Engineer: The target is a bacterial glutaredoxin-like protein of the YruB family: MEKVVVYSSDTCPYCVAAKDFLKENKVDFVEKNVTTDTEARNELIEKGYRGVPVIVVGDEEIVGFDKPRLESLLNL

The starting binder is a nanobody: QLQLVESGGGLVQAGGSLRLSCTASGSTFAMGWFRQGPGKEREFVAVIIVSSGSTYYVDSVKGRFTISRDNAKNTLYLQMNSLKSEDTAVYYCAAQQGQISFEAYWGKGTRVTVSS

The two are predicted to dock like this:
């Protein structure tokens, strides 16, 4: 199975939408919360991203909550 | 920069209804409502994605609360029906201006009190 990682924050409305979508589809994911986890924040910055959500599916990085692309990558 | 102004809070009896409003000073990508009850942490209530109109709700309000938006007025609404005492909280409007961001924008909150 593809590993799914969600970079998120405590106050990100779009992150909430993304996580809820994954939960509704019974997709397991690891949350990396950039509000409380400095290393997670630094990982995003080193990748060139300036915010959340960023969703990683296997080797693919999805900027924002791109529902059609998530559905395609997760065969949903 | 982006400013959010909430209104519509007040005192209402259980079973009643209330409509909250939040006017944004500029463009937004997603908007939502969060609330903080007495002695509790701030919790998610509802969110709307501006471009698609897609909405998501916390389970405890599904079927009772409706989030909506008037795009012409940059105004977010929360219609709260069948209110319960556990809905008592300060309700905060939140917004995200871009597809990704490290910071959300917050209003000052509007108080909702549901009496039994």
């Amino acid at each position: 199975m593809e590993k799914v990682v969600v970079y998120s924050s405590d106050t990100c409305p779009y992150c909430v939408a993304a996580k809820d979508f994954l939960k509704e589809n019974k997709v397991d994911f690891v949350e990396k919360n950039v509000t409380t986890d400095t290393e997670a924040r630094n990982e995003l910055i080193e990748k060139g991203y300036r915010g959340v959500p960023v969703i990683v599916v296997g080797d693919e990085e999805i900027v924002g909550f791109d529902k059609p692309r998530l559905e395609s990558l997760l065969n949903l | 920069q982006l400013q959010l102004v909430e209104s519509g809070g007040g005192l209402v009896q259980a079973g009643g209804s209330l409509r909250l409003s939040c006017t944004a000073s500029g463009s937004t990508f997603a908007m939502g409502w969060f609330r903080q009850g007495p002695g509790k942490e701030r919790e998610f209530v509802a969110v709307i994605i501006v471009s698609s109109g897609s909405t998501y709700y916390v389970d405890s309000v599904k079927g009772r609360f409706t989030i909506s938006r008037d795009n012409a007025k940059n105004t977010l609404y929360l219609q709260m029906n069948s209110l319960k005492s556990e809905d008592t909280a300060v309700y905060y409007c939140a917004a995200q201006q871009g597809q990704i961001s490290f910071e959300a924008y917050w209003g000052k909150g509007t108080r909702v009190t549901v009496s039994s």

With each chain numbered sequentially, not by an antibody scheme, where is the site?

Analyst: It spans the target's T11 to E24, helix residues R41 and I45, the loop from Y49 to P53, and V63 to F65. All structures and outcomes here are computed, with no experiment behind them.

Engineer: How does the binder fare with F29->I, V47->I and Y56->D?

Analyst: It comes out behind the starting design, our parent, in the prediction. The parent's F29 rests on target Y14, V47 on target P13 and A17, and Y56 on target A17 and F65. The mutant cannot be placed reliably, so the cause is unclear.

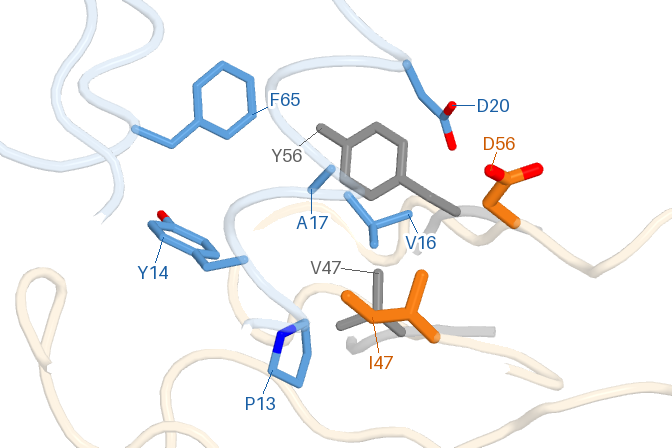
Y56->D and V47->I near target P13, A17 and F65, with old side chains gray, new ones orange and target residues blue. The close-ups each come from a single predicted structure, whose polar contacts are dashed; the description keeps to bonds found in a majority of the models.

Engineer: What about Q96->L, I100->M and F102->L?

Analyst: Predicted affinity is lower. The parent's Q96 hydrogen-bonds to the backbone of target V52, I100 lies along the target's G51 to P53, and F102 reaches target V34, R41 and I45. Losing an amide or a ring could matter, but the mutant's pose is too uncertain to tell.

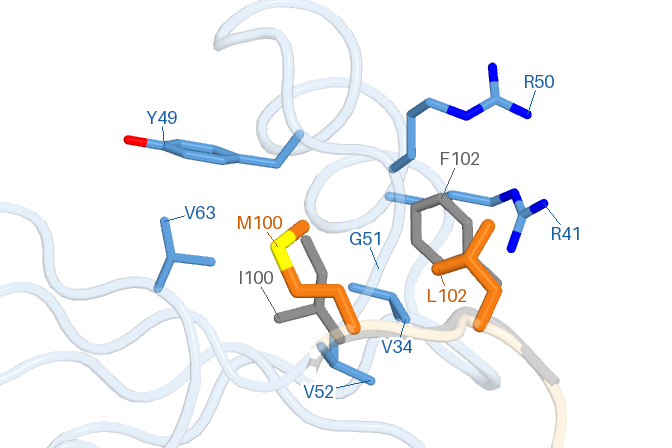
F102->L and I100->M beside target V34, R41, V52 and V63.

Engineer: And F29->L, I100->T and F102->W?

Analyst: This mutant comes out far ahead in the prediction and becomes the parent. W102 keeps the phenylalanine's contacts and adds target L44, suggesting that the larger ring fills that pocket better. T100 retains the isoleucine's partners, L29 gains a backbone hydrogen bond to target Y14, and binder Q96 shifts its bond to Y14's backbone. No substitution can be credited alone.

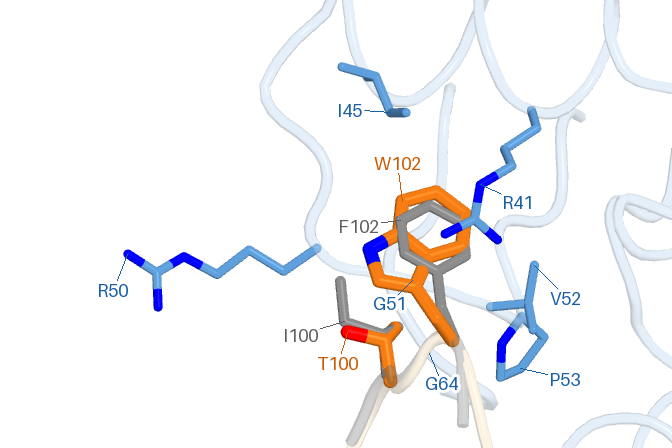
F102->W and I100->T among target R41, I45 and R50 to P53.

Engineer: What does S101->K do on that parent?

Analyst: Predicted affinity is much lower. S101 makes a backbone-to-backbone hydrogen bond with target V52, whereas lysine loses it and only grazes target R50 and G51. Binder K62's salt bridge to target E24 also goes. A positive charge near R50 may unsettle the loop.

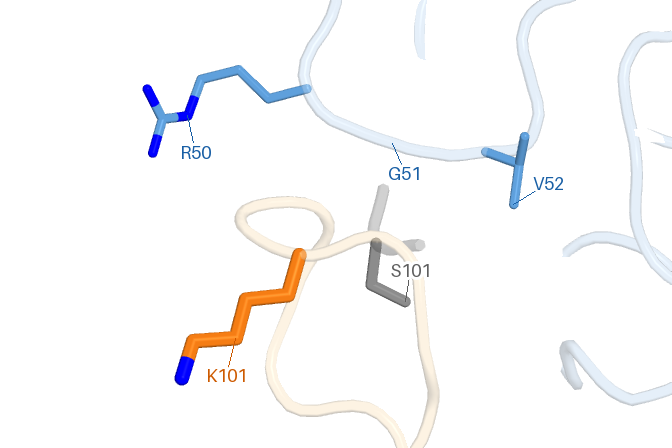
S101->K beside target R50, G51 and V52.

Engineer: And V47->Y?

Analyst: It falls far behind in the prediction. Valine sits against P13 and V16 on the target's helix, and the mutant finds no dependable pose. Tyrosine is probably too bulky for that space.

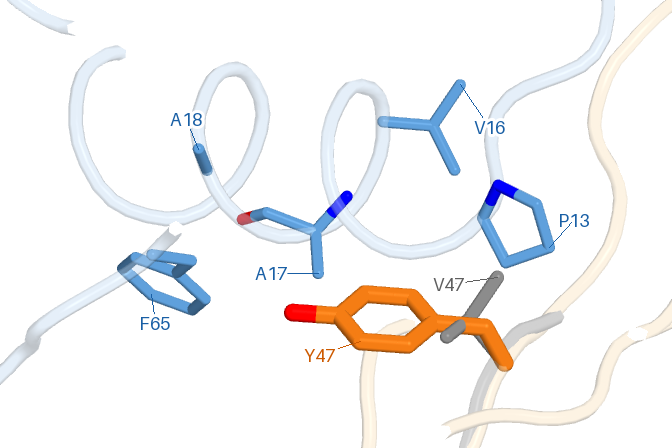
V47->Y, overlaid on the parent's pose, near target P13, V16 and A17.

Engineer: How about A30->M, Y56->M and W102->T?

Analyst: Predicted affinity is far lower. In the parent, A30 touches target Y14, Y56 covers target A17, D20, F21 and F65, and W102 fills its pocket. The mutant's placement is uncertain, but removing both rings plausibly costs much of the packing.

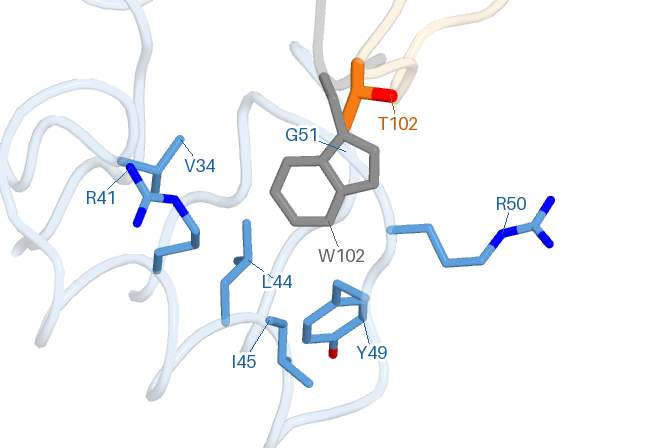
W102->T among target V34, R41, L44 and I45.

Engineer: What happens with L29->I, G98->A and T100->I?

Analyst: The mutant comes out behind in the prediction. I29 still touches target Y14 but lacks the backbone hydrogen bond, position 98 remains peripheral, and I100 adds target R50. These small shifts don't clearly explain the decline.

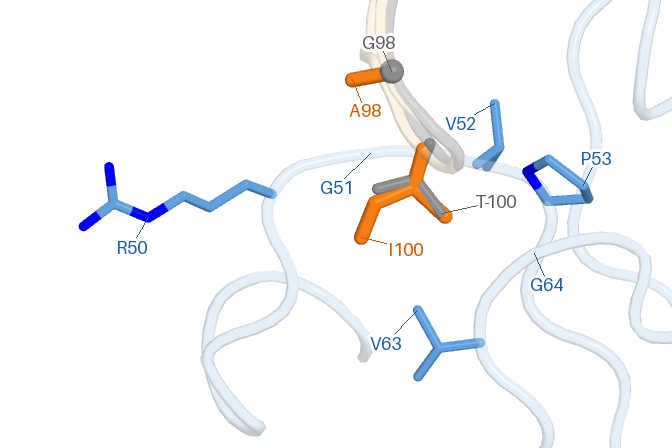
T100->I and G98->A with target R50 to P53 and V63.

Engineer: And L29->K, Y56->D and G98->R?

Analyst: They give much lower predicted affinity. Contacts at 29 and 98 are unchanged, but D56 gives up target A17, F21 and F65 and brings a negative charge near target D20 and E24. Lost packing and repulsion are the likely causes.

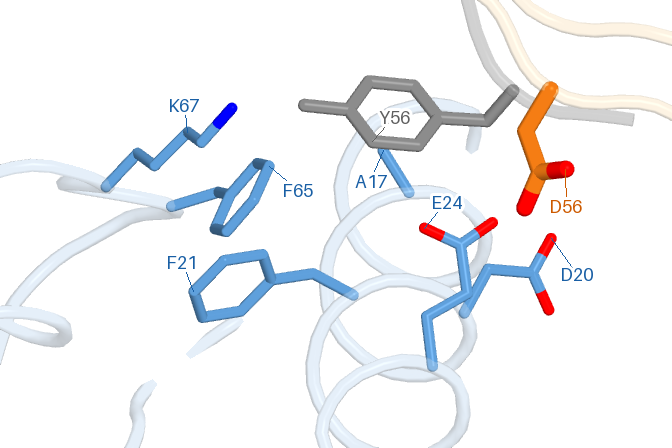
Y56->D near target D20, F21, E24 and F65.

Engineer: What about S101->Q?

Analyst: Predicted affinity is about the same, and the parent stays. Glutamine keeps the backbone bond to target V52, so a longer, neutral side chain seems acceptable here.

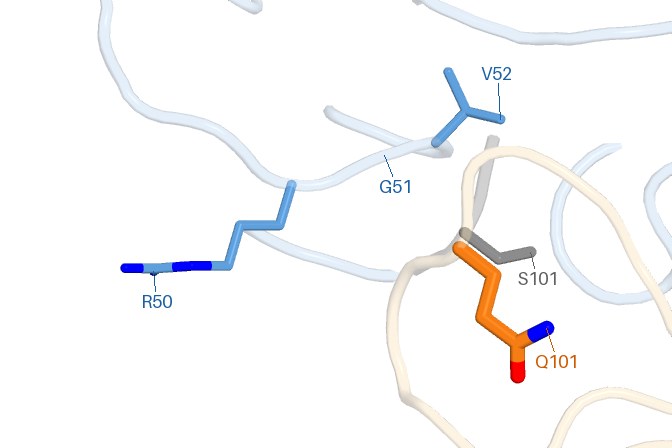
S101->Q alongside target R50, G51 and V52.

Engineer: How do Q99->L, W102->D and A104->L fare?

Analyst: They come out behind in the prediction. L99 and L104 settle against target Y14 and P13 respectively, which their predecessors only brush. D102 forms a salt bridge with target R50 but abandons the rest of the pocket. The new contacts apparently cannot replace the ring's broad surface.

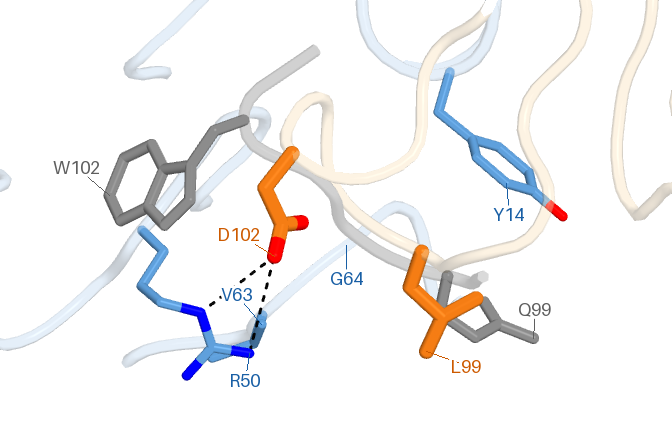
W102->D and Q99->L near target R50 and Y14, with the parent overlaid on the mutant's pose.

Engineer: And Q96->A, T100->L and W102->Y?

Analyst: The prediction puts this mutant far behind. A96 loses the hydrogen bond to target Y14, and L100 loses target P53. Y102 bonds to the backbone of target Y49 but no longer reaches V34, R41 or L44, so being aromatic may not suffice there.

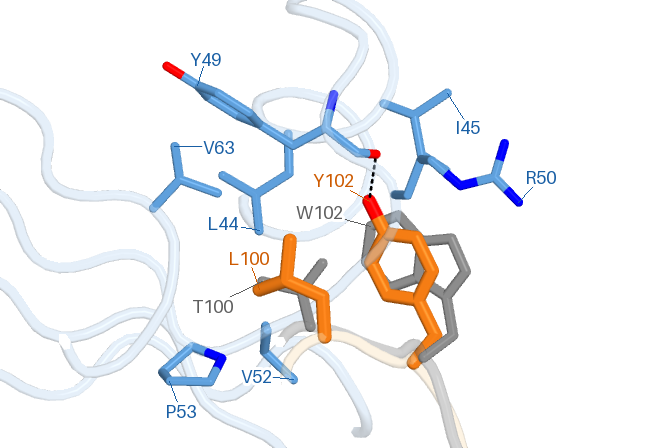
W102->Y and T100->L with target L44, I45, Y49 and P53.

Engineer: What does S101->V do?

Analyst: Predicted affinity is higher, making this the new parent. The backbone bond to target V52 persists while a few contacts elsewhere disappear, so contacts don't explain the gain. Branched valine favors an extended backbone and may steady that pairing.

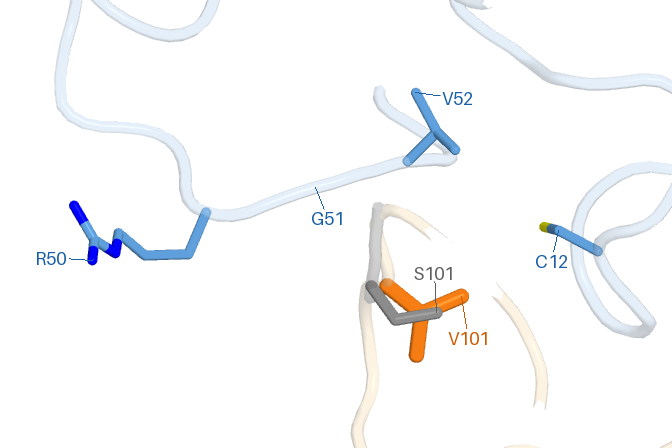
S101->V near target C12, R50 and V52.

Engineer: How about S54->M, Y56->V and A104->L?

Analyst: That mutant has lower predicted affinity. M54 reaches target A17 and L104 lies against target T11 to P13, both formerly marginal positions. However, V56 loses target F21 and F65, and the salt bridge to target E24 breaks, which may outweigh those additions.

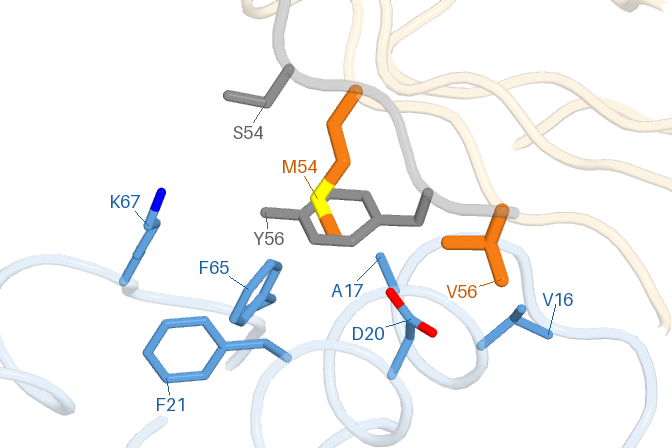
Y56->V and S54->M near target A17, D20, F21 and F65.

Engineer: And L29->G?

Analyst: It comes out roughly level in the prediction, so leucine stays. Glycine trades packing against target Y14 for a backbone hydrogen bond to it, suggesting this side chain is dispensable.

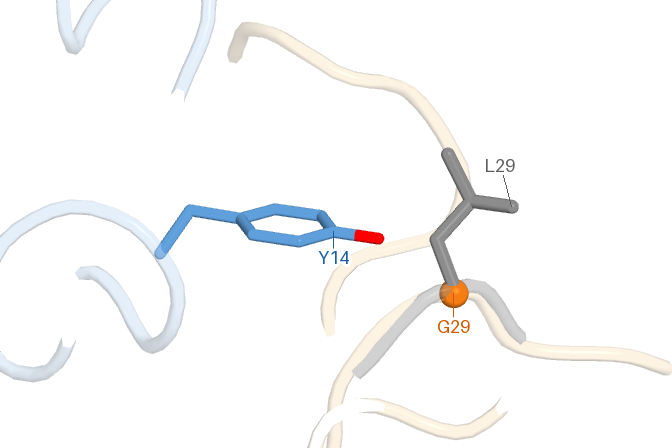
L29->G beside target Y14.

Engineer: What about T100->S, W102->R and A104->V?

Analyst: Predicted affinity is far lower. S100 gains hydrogen bonds to the target loop's backbone and V104 meets target P13, but R102 merely skims target R50 and G51. The vacated pocket probably dominates, and its flanking arginines seem poor neighbors for another positive charge.

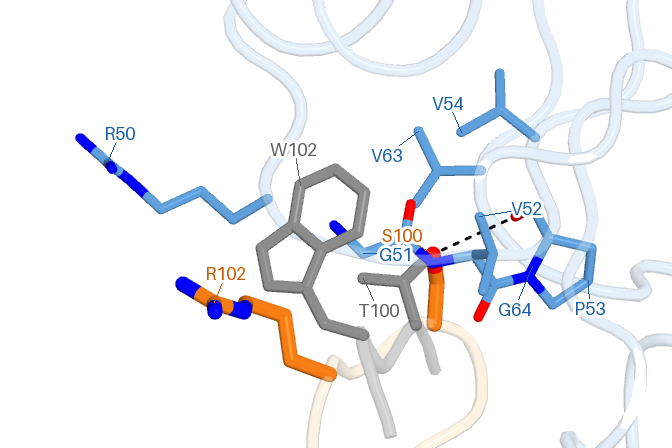
W102->R and T100->S along target R50 to P53.

Engineer: And L29->D, Y56->M and W102->P?

Analyst: These land far behind in the prediction. D29 swaps packing on target Y14 for a backbone bond, and M56 keeps most of tyrosine's partners. P102 loses nearly all the pocket contacts and tryptophan's hydrogen bond to the backbone of target R50, likely the main cost.

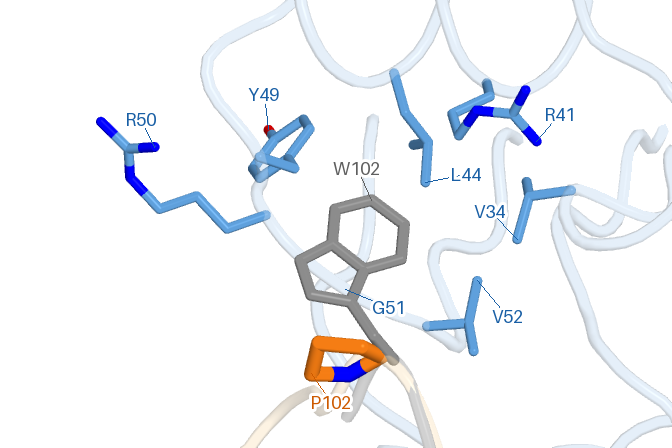
W102->P with target V34, R41, L44 and R50.

Engineer: What happens with I49->L, Y56->F and V101->D?

Analyst: Predicted affinity is much lower. L49 adds target F65 to its Y14 contact, while F56 loses target F21 and F65. D101 keeps the backbone bond, though a charge held so near the target may be costly. The contacts don't single out a cause.

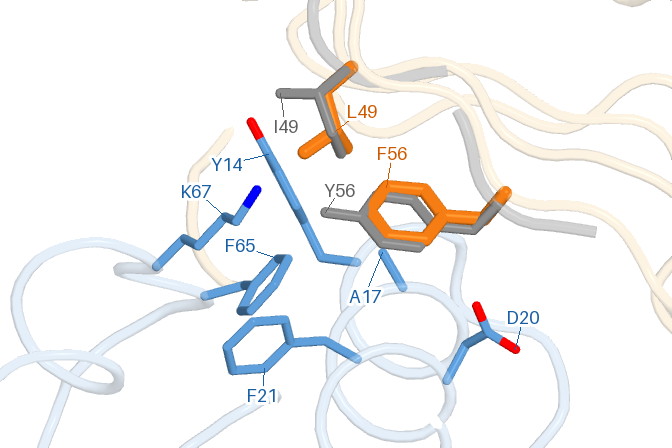
Y56->F and I49->L near target Y14, F21 and F65.

Engineer: How about A30->I, Q99->E and T100->I?

Analyst: This mutant comes out ahead in the prediction and is kept. I30 extends from target Y14 to P13, I100 adds target R50 and P53, and E99 stays at the fringe. More nonpolar packing plausibly helps, but T100->I also appears in an earlier mutant that falls behind, so its own contribution is unresolved.

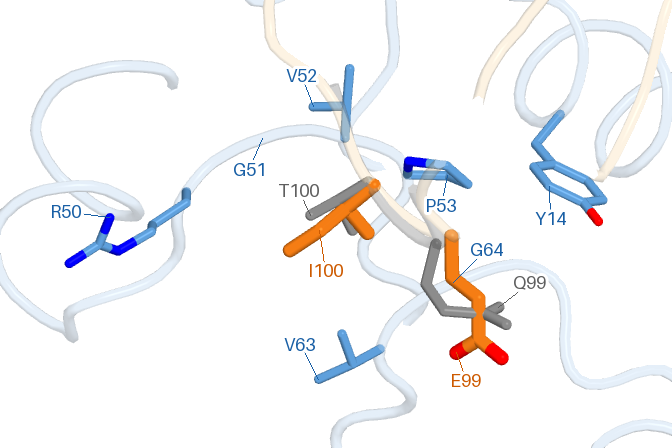
T100->I and Q99->E with target Y14, R50, P53 and V63.

Engineer: Which design is best overall?

Analyst: That one, with predicted affinity far above the start. It carries F29->L, A30->I, Q99->E, S101->V and F102->W, with position 100 back to isoleucine: QLQLVESGGGLVQAGGSLRLSCTASGSTLIMGWFRQGPGKEREFVAVIIVSSGSTYYVDSVKGRFTISRDNAKNTLYLQMNSLKSEDTAVYYCAAQQGEIVWEAYWGKGTRVTVSS

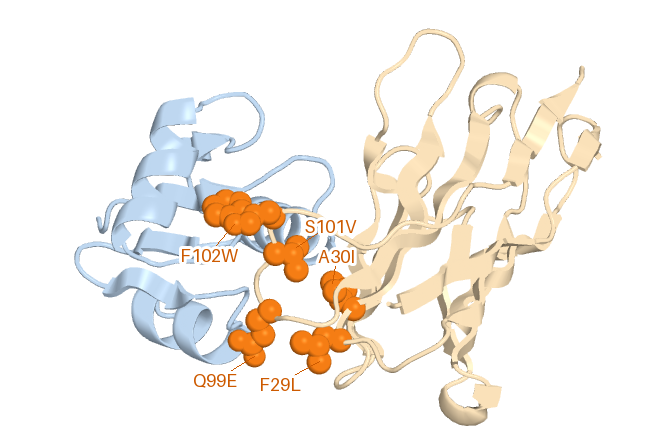
The final complex, with the target pale blue, the binder pale orange and side chains differing from the start as orange spheres.

Engineer: So what does this target want from a binder?

Analyst: The predictions favor tryptophan at 102, in the pocket lined by target V34, R41, L44 and I45, and tyrosine at 56, across target A17, F21 and F65. Every mutant replacing either falls behind, though always with other substitutions present. Position 101 pairs with the backbone of target V52 and does best with valine among the residues tried. The best design also has isoleucines at 30 and 100 for nonpolar packing, Q96 bonding to target Y14, and K62 paired with target E24. Position 29 can do without a side chain.

The predictions disfavor a bulky ring in place of the small valine at 47 and lysine at 101. Less directly, they argue against an acid at 56, near target D20 and E24, and against trading the ring at 102 for a small or charged side chain.